The nanobody covered a surface of succinyl-CoA synthetase subunit alpha, from the DPANN group of archaea, made up of one face of a helix, a neighbouring strand and the loop between them, with a few other residues at the margin. Every structure and every effect on binding described here came from computer prediction rather than measurement.

Target sequence: MITSYANYEWFLKEDLSKYAGKWLAIIDKKIIASSDTAEKAILEAKTKFPNKRPFITKVRDKLSIL

Starting nanobody: QVQLQESGGGLVQAGGSLRLSCAASGSISGIFGMDWDRQAPGKQRELVATIFRSGSIYYADSVKGRFTISRDNAKNTVYLQMNSLKPEDTAVYYCNALVRLEPDMYEYYWGQGTQVTVSS

Here is the predicted structure of the unmutated complex.
């Protein structure tokens, strides 16, 4: 089992620009759900892998930095 | 940095009711949602119910109409009211919290679990 810290580090290093503005659920350094809302991403991850601890994050939109 | 304390488990006859509680403490302002999972002996853990800060609620099909999740914001406590209990509801029930650590980053915390045993 990969810890939440390992998924966070993987997330920081990965080029995820195609997911800009999307919420991700990441388990074992893999994107297992992508959605417009955190709630949908969370529910999908918990339904698919109820015994795993998902890392939930939003990929920043480049334009929101301004 | 969120601590979760489940309570309310026990032994109950089929057809009976129990109410589980999960009190959250620590850095609780970031809690985005809380849920209940369960794991019966020899089975995979399954999601039972979820309540989000928005008020949105989800139930697994196996418990719809029998179980109700609710929240008391003043006590930072989530409840699972379990009615019409069946022997197949026998499991360890876990409380979990999804906590917002940053605007775009969430982390999941698991409780220690409470045993529910339903005798026929």

Numbering runs sequentially along each chain, not by an antibody scheme. At the start, the binder's CDR1 and CDR2 lay over E39, I42 and L43 of the target helix, while its framework residue D37 formed a salt bridge with target K46. CDR3 ran alongside the target strand from F55 to K58.

## Design 1

T50V+S54D+N96V+Y106F had an essentially neutral predicted effect, so the starting nanobody remained the working design. Binder V50 packed against target L43, and F106 reached target A38 and I42 but lost its backbone hydrogen bond to target I56. Polar costs may have offset the added packing: binder D54 put a negative charge beside target E39, and the D37 salt bridge disappeared.

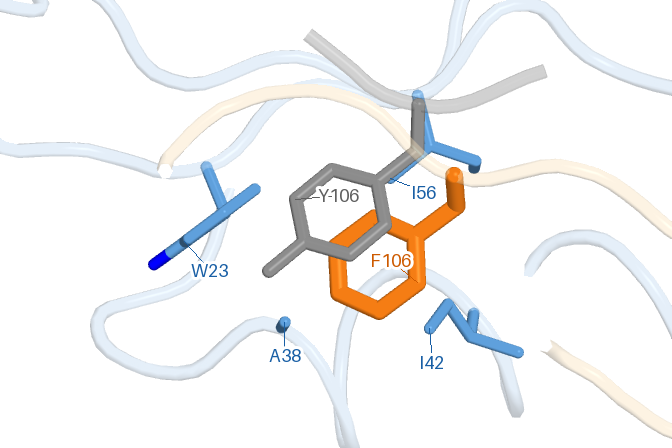
Y106F, with the old side chain in gray, the new one in orange, and target W23, A38, I42 and I56 in blue. Here and below, any dashes link polar atoms that lie close in one sampled model; the discussion ignores those that don't recur across predictions.

## Design 2

F52L+S54P+P103I was predicted to destabilize the complex. In CDR2, F52 had covered target E39, I42 and L43, and S54 had hydrogen-bonded to that same glutamate. Losing both ring and hydroxyl may have loosened this patch, although the variant could not be placed reliably.

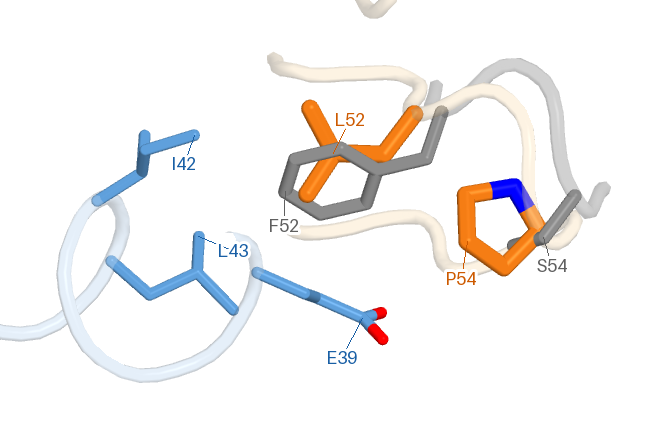
F52L and S54P beside target E39, I42 and L43.

## Design 3

The predicted effect of F52W+D104L+Y108M was negative. No dependable binding geometry emerged, but leucine could not have preserved the salt bridge from binder D104 to target R60. Both other replacements altered aromatic residues resting on the target helix.

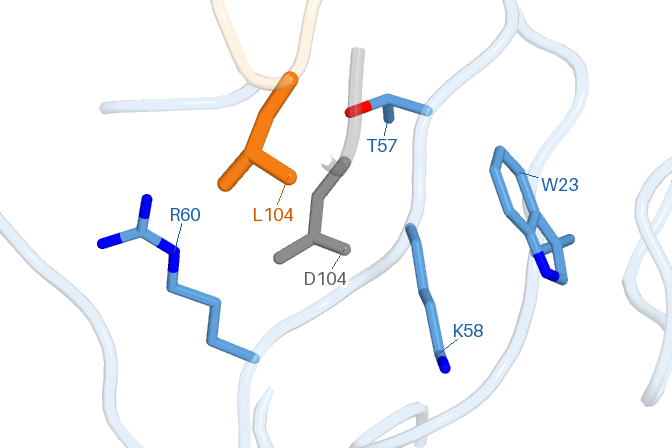
D104L with target W23, T57, K58 and R60.

## Design 4

T50A+F52H+S54R+E107N had a negative predicted effect and left the binder's position uncertain. Binder T50 and E107 had made little or no contact, so the more polar ring at 52 and the long arginine at 54 were likelier causes.

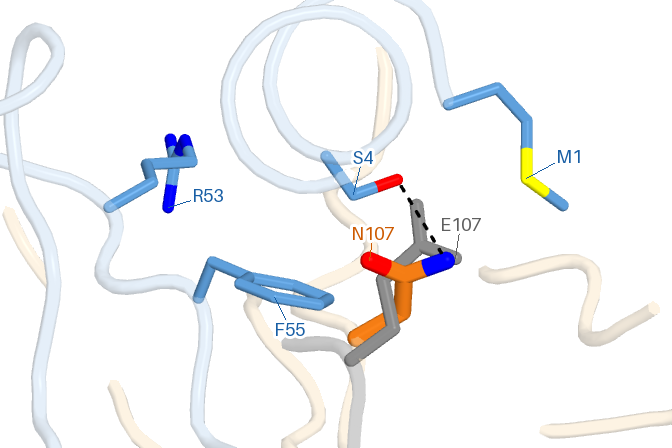
E107N near target M1, S4, R53 and F55.

## Design 5

For F32M+S56D+Y58D+D104N, the prediction was destabilization. Binder S56 had hydrogen-bonded to target E39, and Y58 had leaned on target L43. Aspartates would probably suit neither an acidic neighbour nor a hydrophobic one, but there was no trustworthy structure to confirm this.

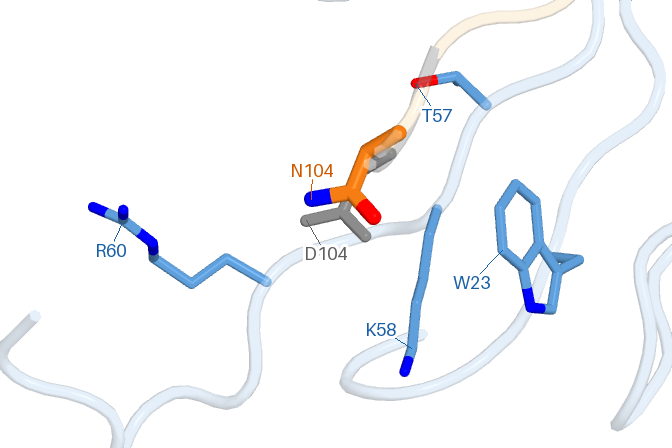
D104N with target W23, T57, K58 and R60.

## Design 6

D35Q+D104E+Y108W was predicted to stabilize the complex and became the working design. In CDR3, Y108 had packed only against target K46, whereas W108 spread across target I42, K46, R53 and P54 and hydrogen-bonded to the P54 backbone. Spanning helix and loop plausibly outweighed the lost salt bridges to target R60 and K46, though the tryptophan was not tested alone.

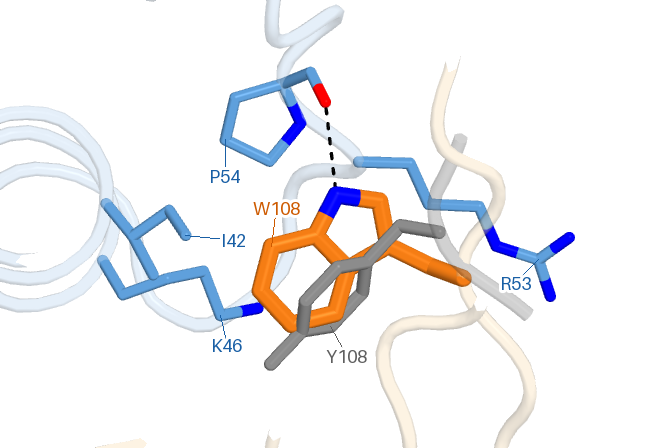
Y108W among target I42, K46, R53 and P54.

## Design 7

The predicted effect of S54D+S56N+L98R+E107D was strongly negative, with no reliable placement. Both binder serines had hydrogen-bonded to target E39, E107 had bonded to target S4, and L98 had rested on target I42. Disturbing those bonds while bringing a charge to a hydrophobic contact may have compounded the cost.

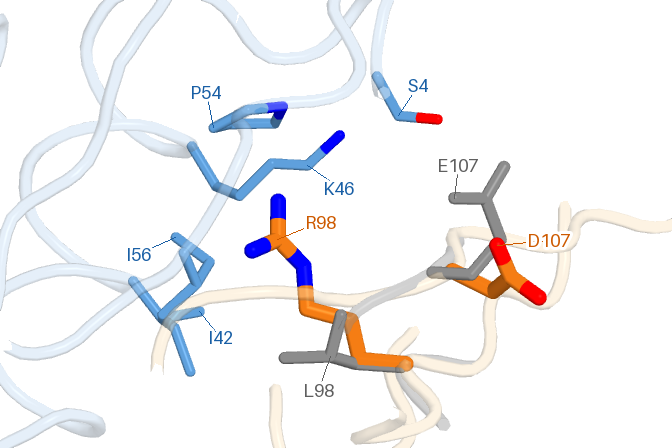
L98R and E107D, laid onto the earlier design's pose, with target S4, I42, K46, P54 and I56.

## Design 8

Q35A+F52L+S54T+Y106F was predicted to destabilize the complex greatly. Binder Y106 had packed against target W23 and I56, and the new contacts could not be established. Y106F had appeared in a neutral combination earlier, which cast more suspicion on the CDR2 replacements facing the helix.

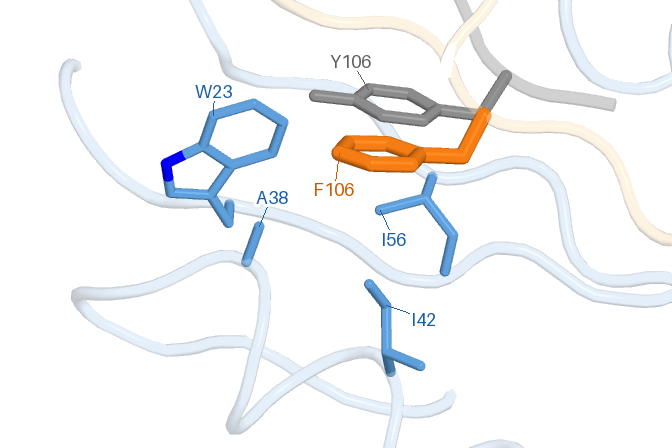
Y106F beside target W23, A38, I42 and I56.

## Design 9

L98A+P103E+W108F had a positive predicted effect, and all three replacements were carried forward. Binder F108 packed against target I42, K46, P54 and I56, while A98 only grazed target I42 and E103 found no steady partner. The binder's D37 regained its salt bridge to target K46, and its E104 gained contact with target W23. Smaller side chains may have let CDR3 settle more comfortably.

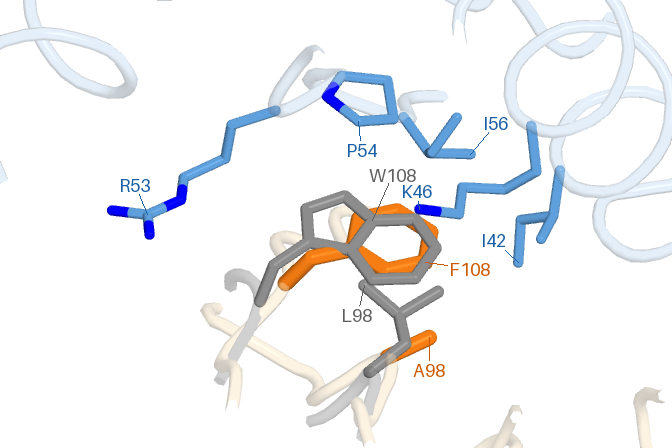
W108F and L98A with target I42, K46, R53, P54 and I56.

## Design 10

For Q35R+S56F+N96D+E107Y, the predicted effect was strongly negative. The binding geometry was unresolved, but arginine at binder position 35 would probably repel target K46. The new aromatic residues also replaced the binder's hydrogen-bonding partners for target E39 and S4.

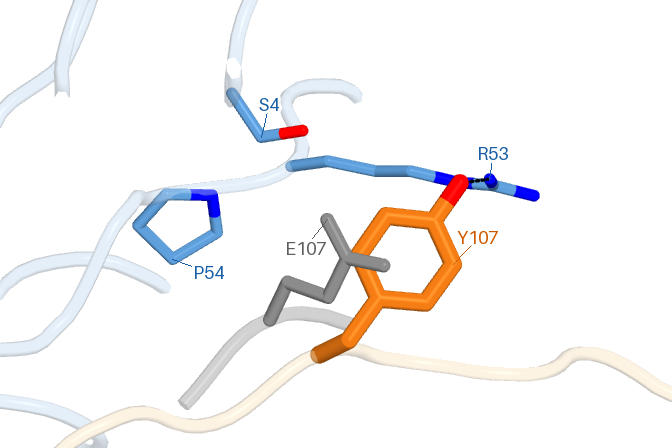
E107Y near target S4, R53 and P54.

## Design 11

F32I+Q35D+E104D+M105A was predicted to destabilize the complex. In CDR1, D35 gained a salt bridge to target K46, but I32 lost the phenylalanine's contacts with target A38 and I42. Binder D104 switched its salt bridge from target K58 to R60, A105 no longer reached target Y8, and S56 lost its bond to target E39. A weaker hold on the helix was one possible cause.

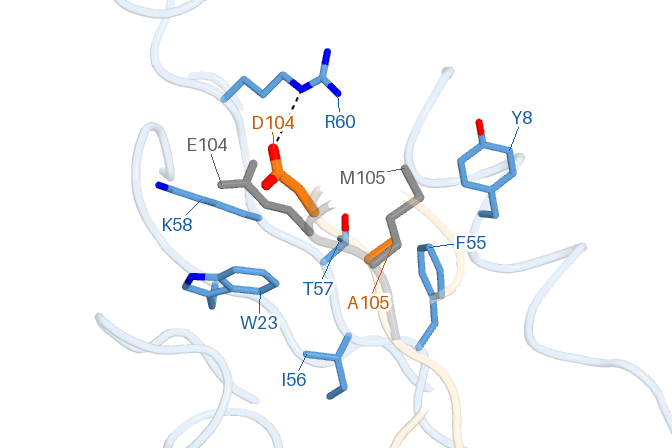
E104D and M105A with target Y8, W23, F55, K58 and R60.

## Design 12

Q35D+L101V+E102L+M105A was predicted to stabilize the complex and became the working design. Binder D35 formed a salt bridge with target K46. In CDR3, V101 largely withdrew from target F55, A105 lay against target F55 and T57, and L102 took over the contact with target Y8 that M105 had made.

Design 11 shared Q35D and M105A, so the difference lay in the accompanying replacements. A losing combination need not rule out each of its members.

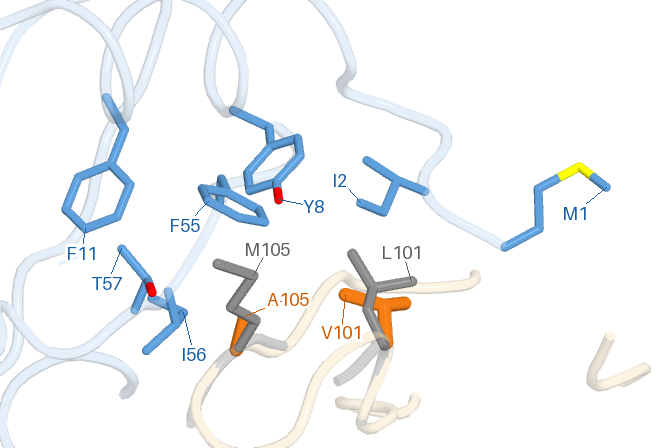
M105A and L101V with target I2, Y8, F55 and T57.

## Design 13

A large negative effect was predicted for F32L+D35A+F52I+V101M, and no credible arrangement emerged. The binder gave up two aromatic rings on the helix and an acidic partner for target K46, which probably weakened several anchors at once.

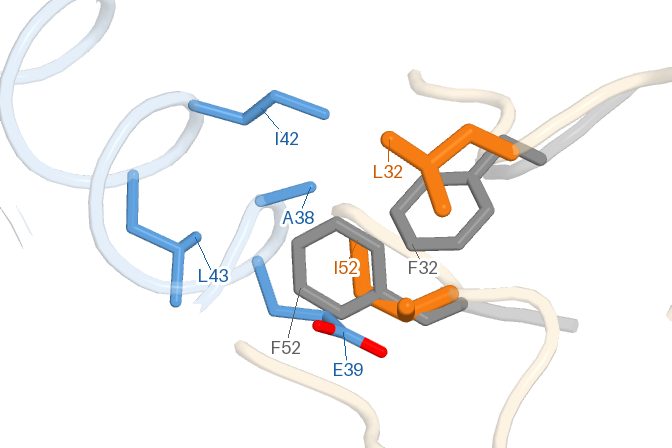
F32L and F52I beside target A38, E39, I42 and L43.

## Design 14

The predicted effect of V101S+E104I+Y106W was negative. Binder I104 only brushed the target strand, losing the backbone bonds to target T57 and K58 and the salt bridge to the latter. Binder W106 reached target A38 and I42 but gave up target W23 and the backbone bond to I56. The extra helix contact apparently did not compensate for poorer strand pairing.

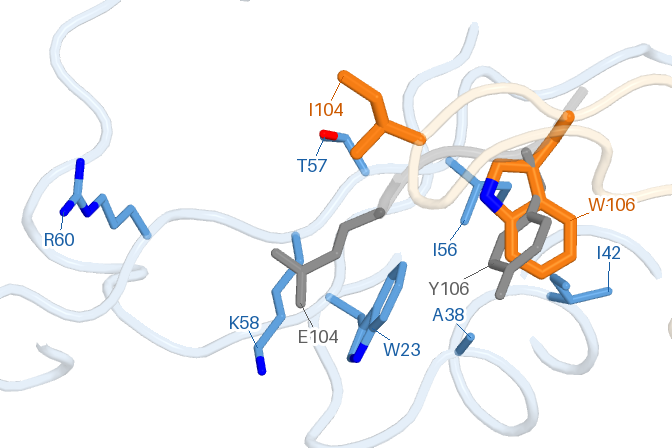
Y106W and E104I with target W23, A38, I42, I56, T57 and K58.

## Design 15

F32I+D35T+Y58G+V101I was predicted to destabilize the complex. Binder I32 again fell short of target A38 and I42, T35 lost the salt bridge to target K46, and G58 had no side chain to offer target L43. These losses along the helix seemed to outweigh the new packing of binder I101 against target I2 and F55.

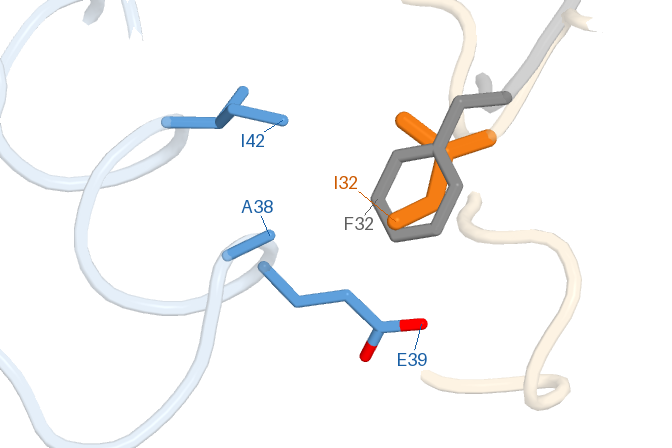
F32I beside target A38, E39 and I42.

## Design 16

For F52Y+L102F+Y106Q, the prediction was severe destabilization, with no dependable structure. Glutamine removed the binder's aromatic ring from target W23 and I56, a plausible cost. The added hydroxyl at 52 or the larger side chain near target Y8 could also have contributed.

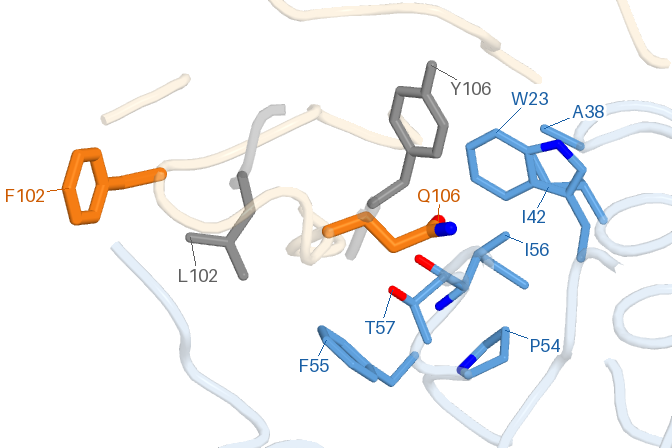
Y106Q and L102F, laid onto the earlier design's pose, with target W23, I42, F55 and I56.

## Design 17

F32Y+Y58Q+E104W had a negative predicted effect. Binder Y32 and Q58 kept their predecessors' helix contacts, and W104 retained the backbone bonds while packing against target W23, K58 and R60. Apart from the lost salt bridge to target K58, the contacts offered little explanation.

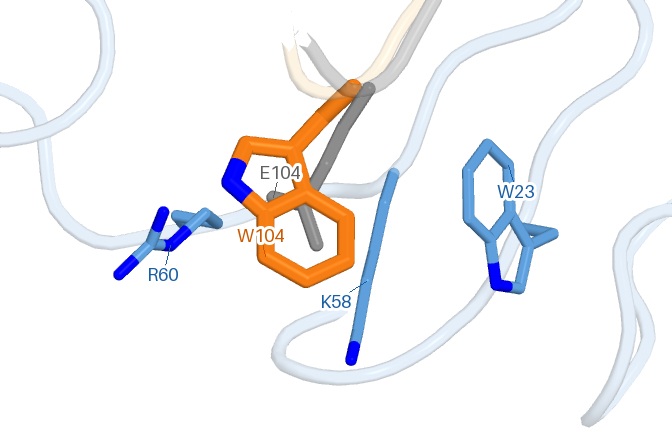
E104W with target W23, K58 and R60.

## Design 18

L102I+E104I+A105Y was predicted to destabilize the complex. Binder I102 lost target Y8, I104 made only glancing contacts, and Y105 kept target F55 but not T57. The backbone bond from binder Y106 to target I56 vanished, as did the D37 salt bridge. As in design 14, CDR3 appeared to have loosened from the strand.

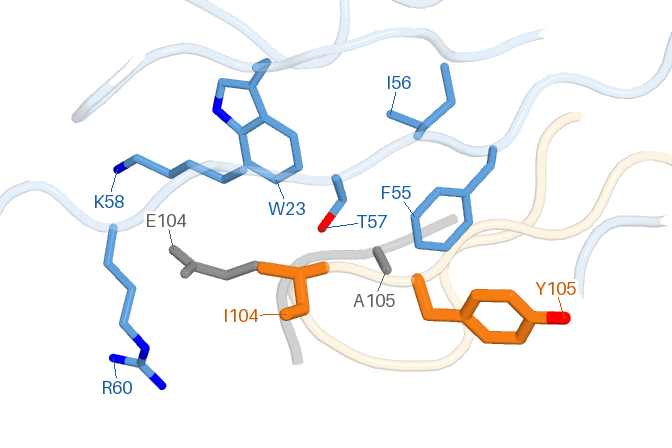
E104I and A105Y with target W23, F55, I56, T57 and K58.

## What the predictions favored

Design 12 was the best overall, with a large positive predicted effect relative to the start and a modelled interface of moderate confidence. It carried L98A+L101V+E102L+P103E+D104E+M105A+Y108F, all in CDR3, while position 35 had returned to aspartate.

Final nanobody: QVQLQESGGGLVQAGGSLRLSCAASGSISGIFGMDWDRQAPGKQRELVATIFRSGSIYYADSVKGRFTISRDNAKNTVYLQMNSLKPEDTAVYYCNAAVRVLEEAYEFYWGQGTQVTVSS

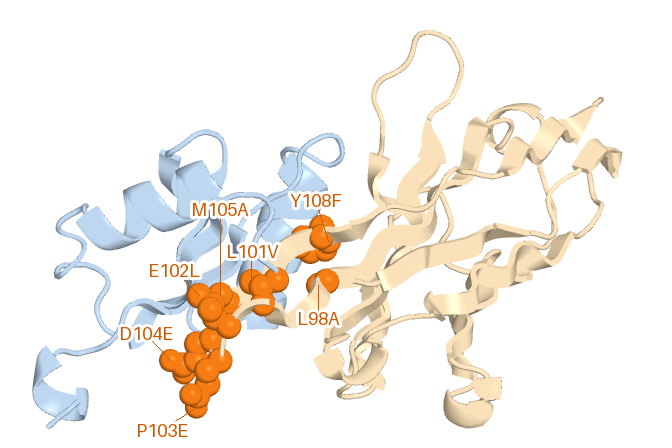
The whole final complex, with the target in pale blue, the binder in pale orange and the side chains that differ from the start as orange spheres.

Because replacements always came in groups, preferences at single positions remained inferences. On the target helix, the predictions favored binder phenylalanines at 32 and 52 over the patch formed by A38, I42 and L43, serines at 54 and 56 beside target E39, and aspartates at 35 and 37 around target K46. Binder F108 linked this helix to the adjoining target loop, where framework residues R45 and W110 also rested.

Along the target strand, they favored a CDR3 that kept its backbone hydrogen bonds, with glutamate at 104 facing target K58 and tyrosine at 106 against target W23 and I56. A small alanine at 105 suited the interface when paired with leucine at 102 to cover target Y8.

The combinations to avoid, by these predictions, were those that replaced binder F32, F52, S56 or Y58, put an uncharged residue at 104, or brought arginine close to the target helix.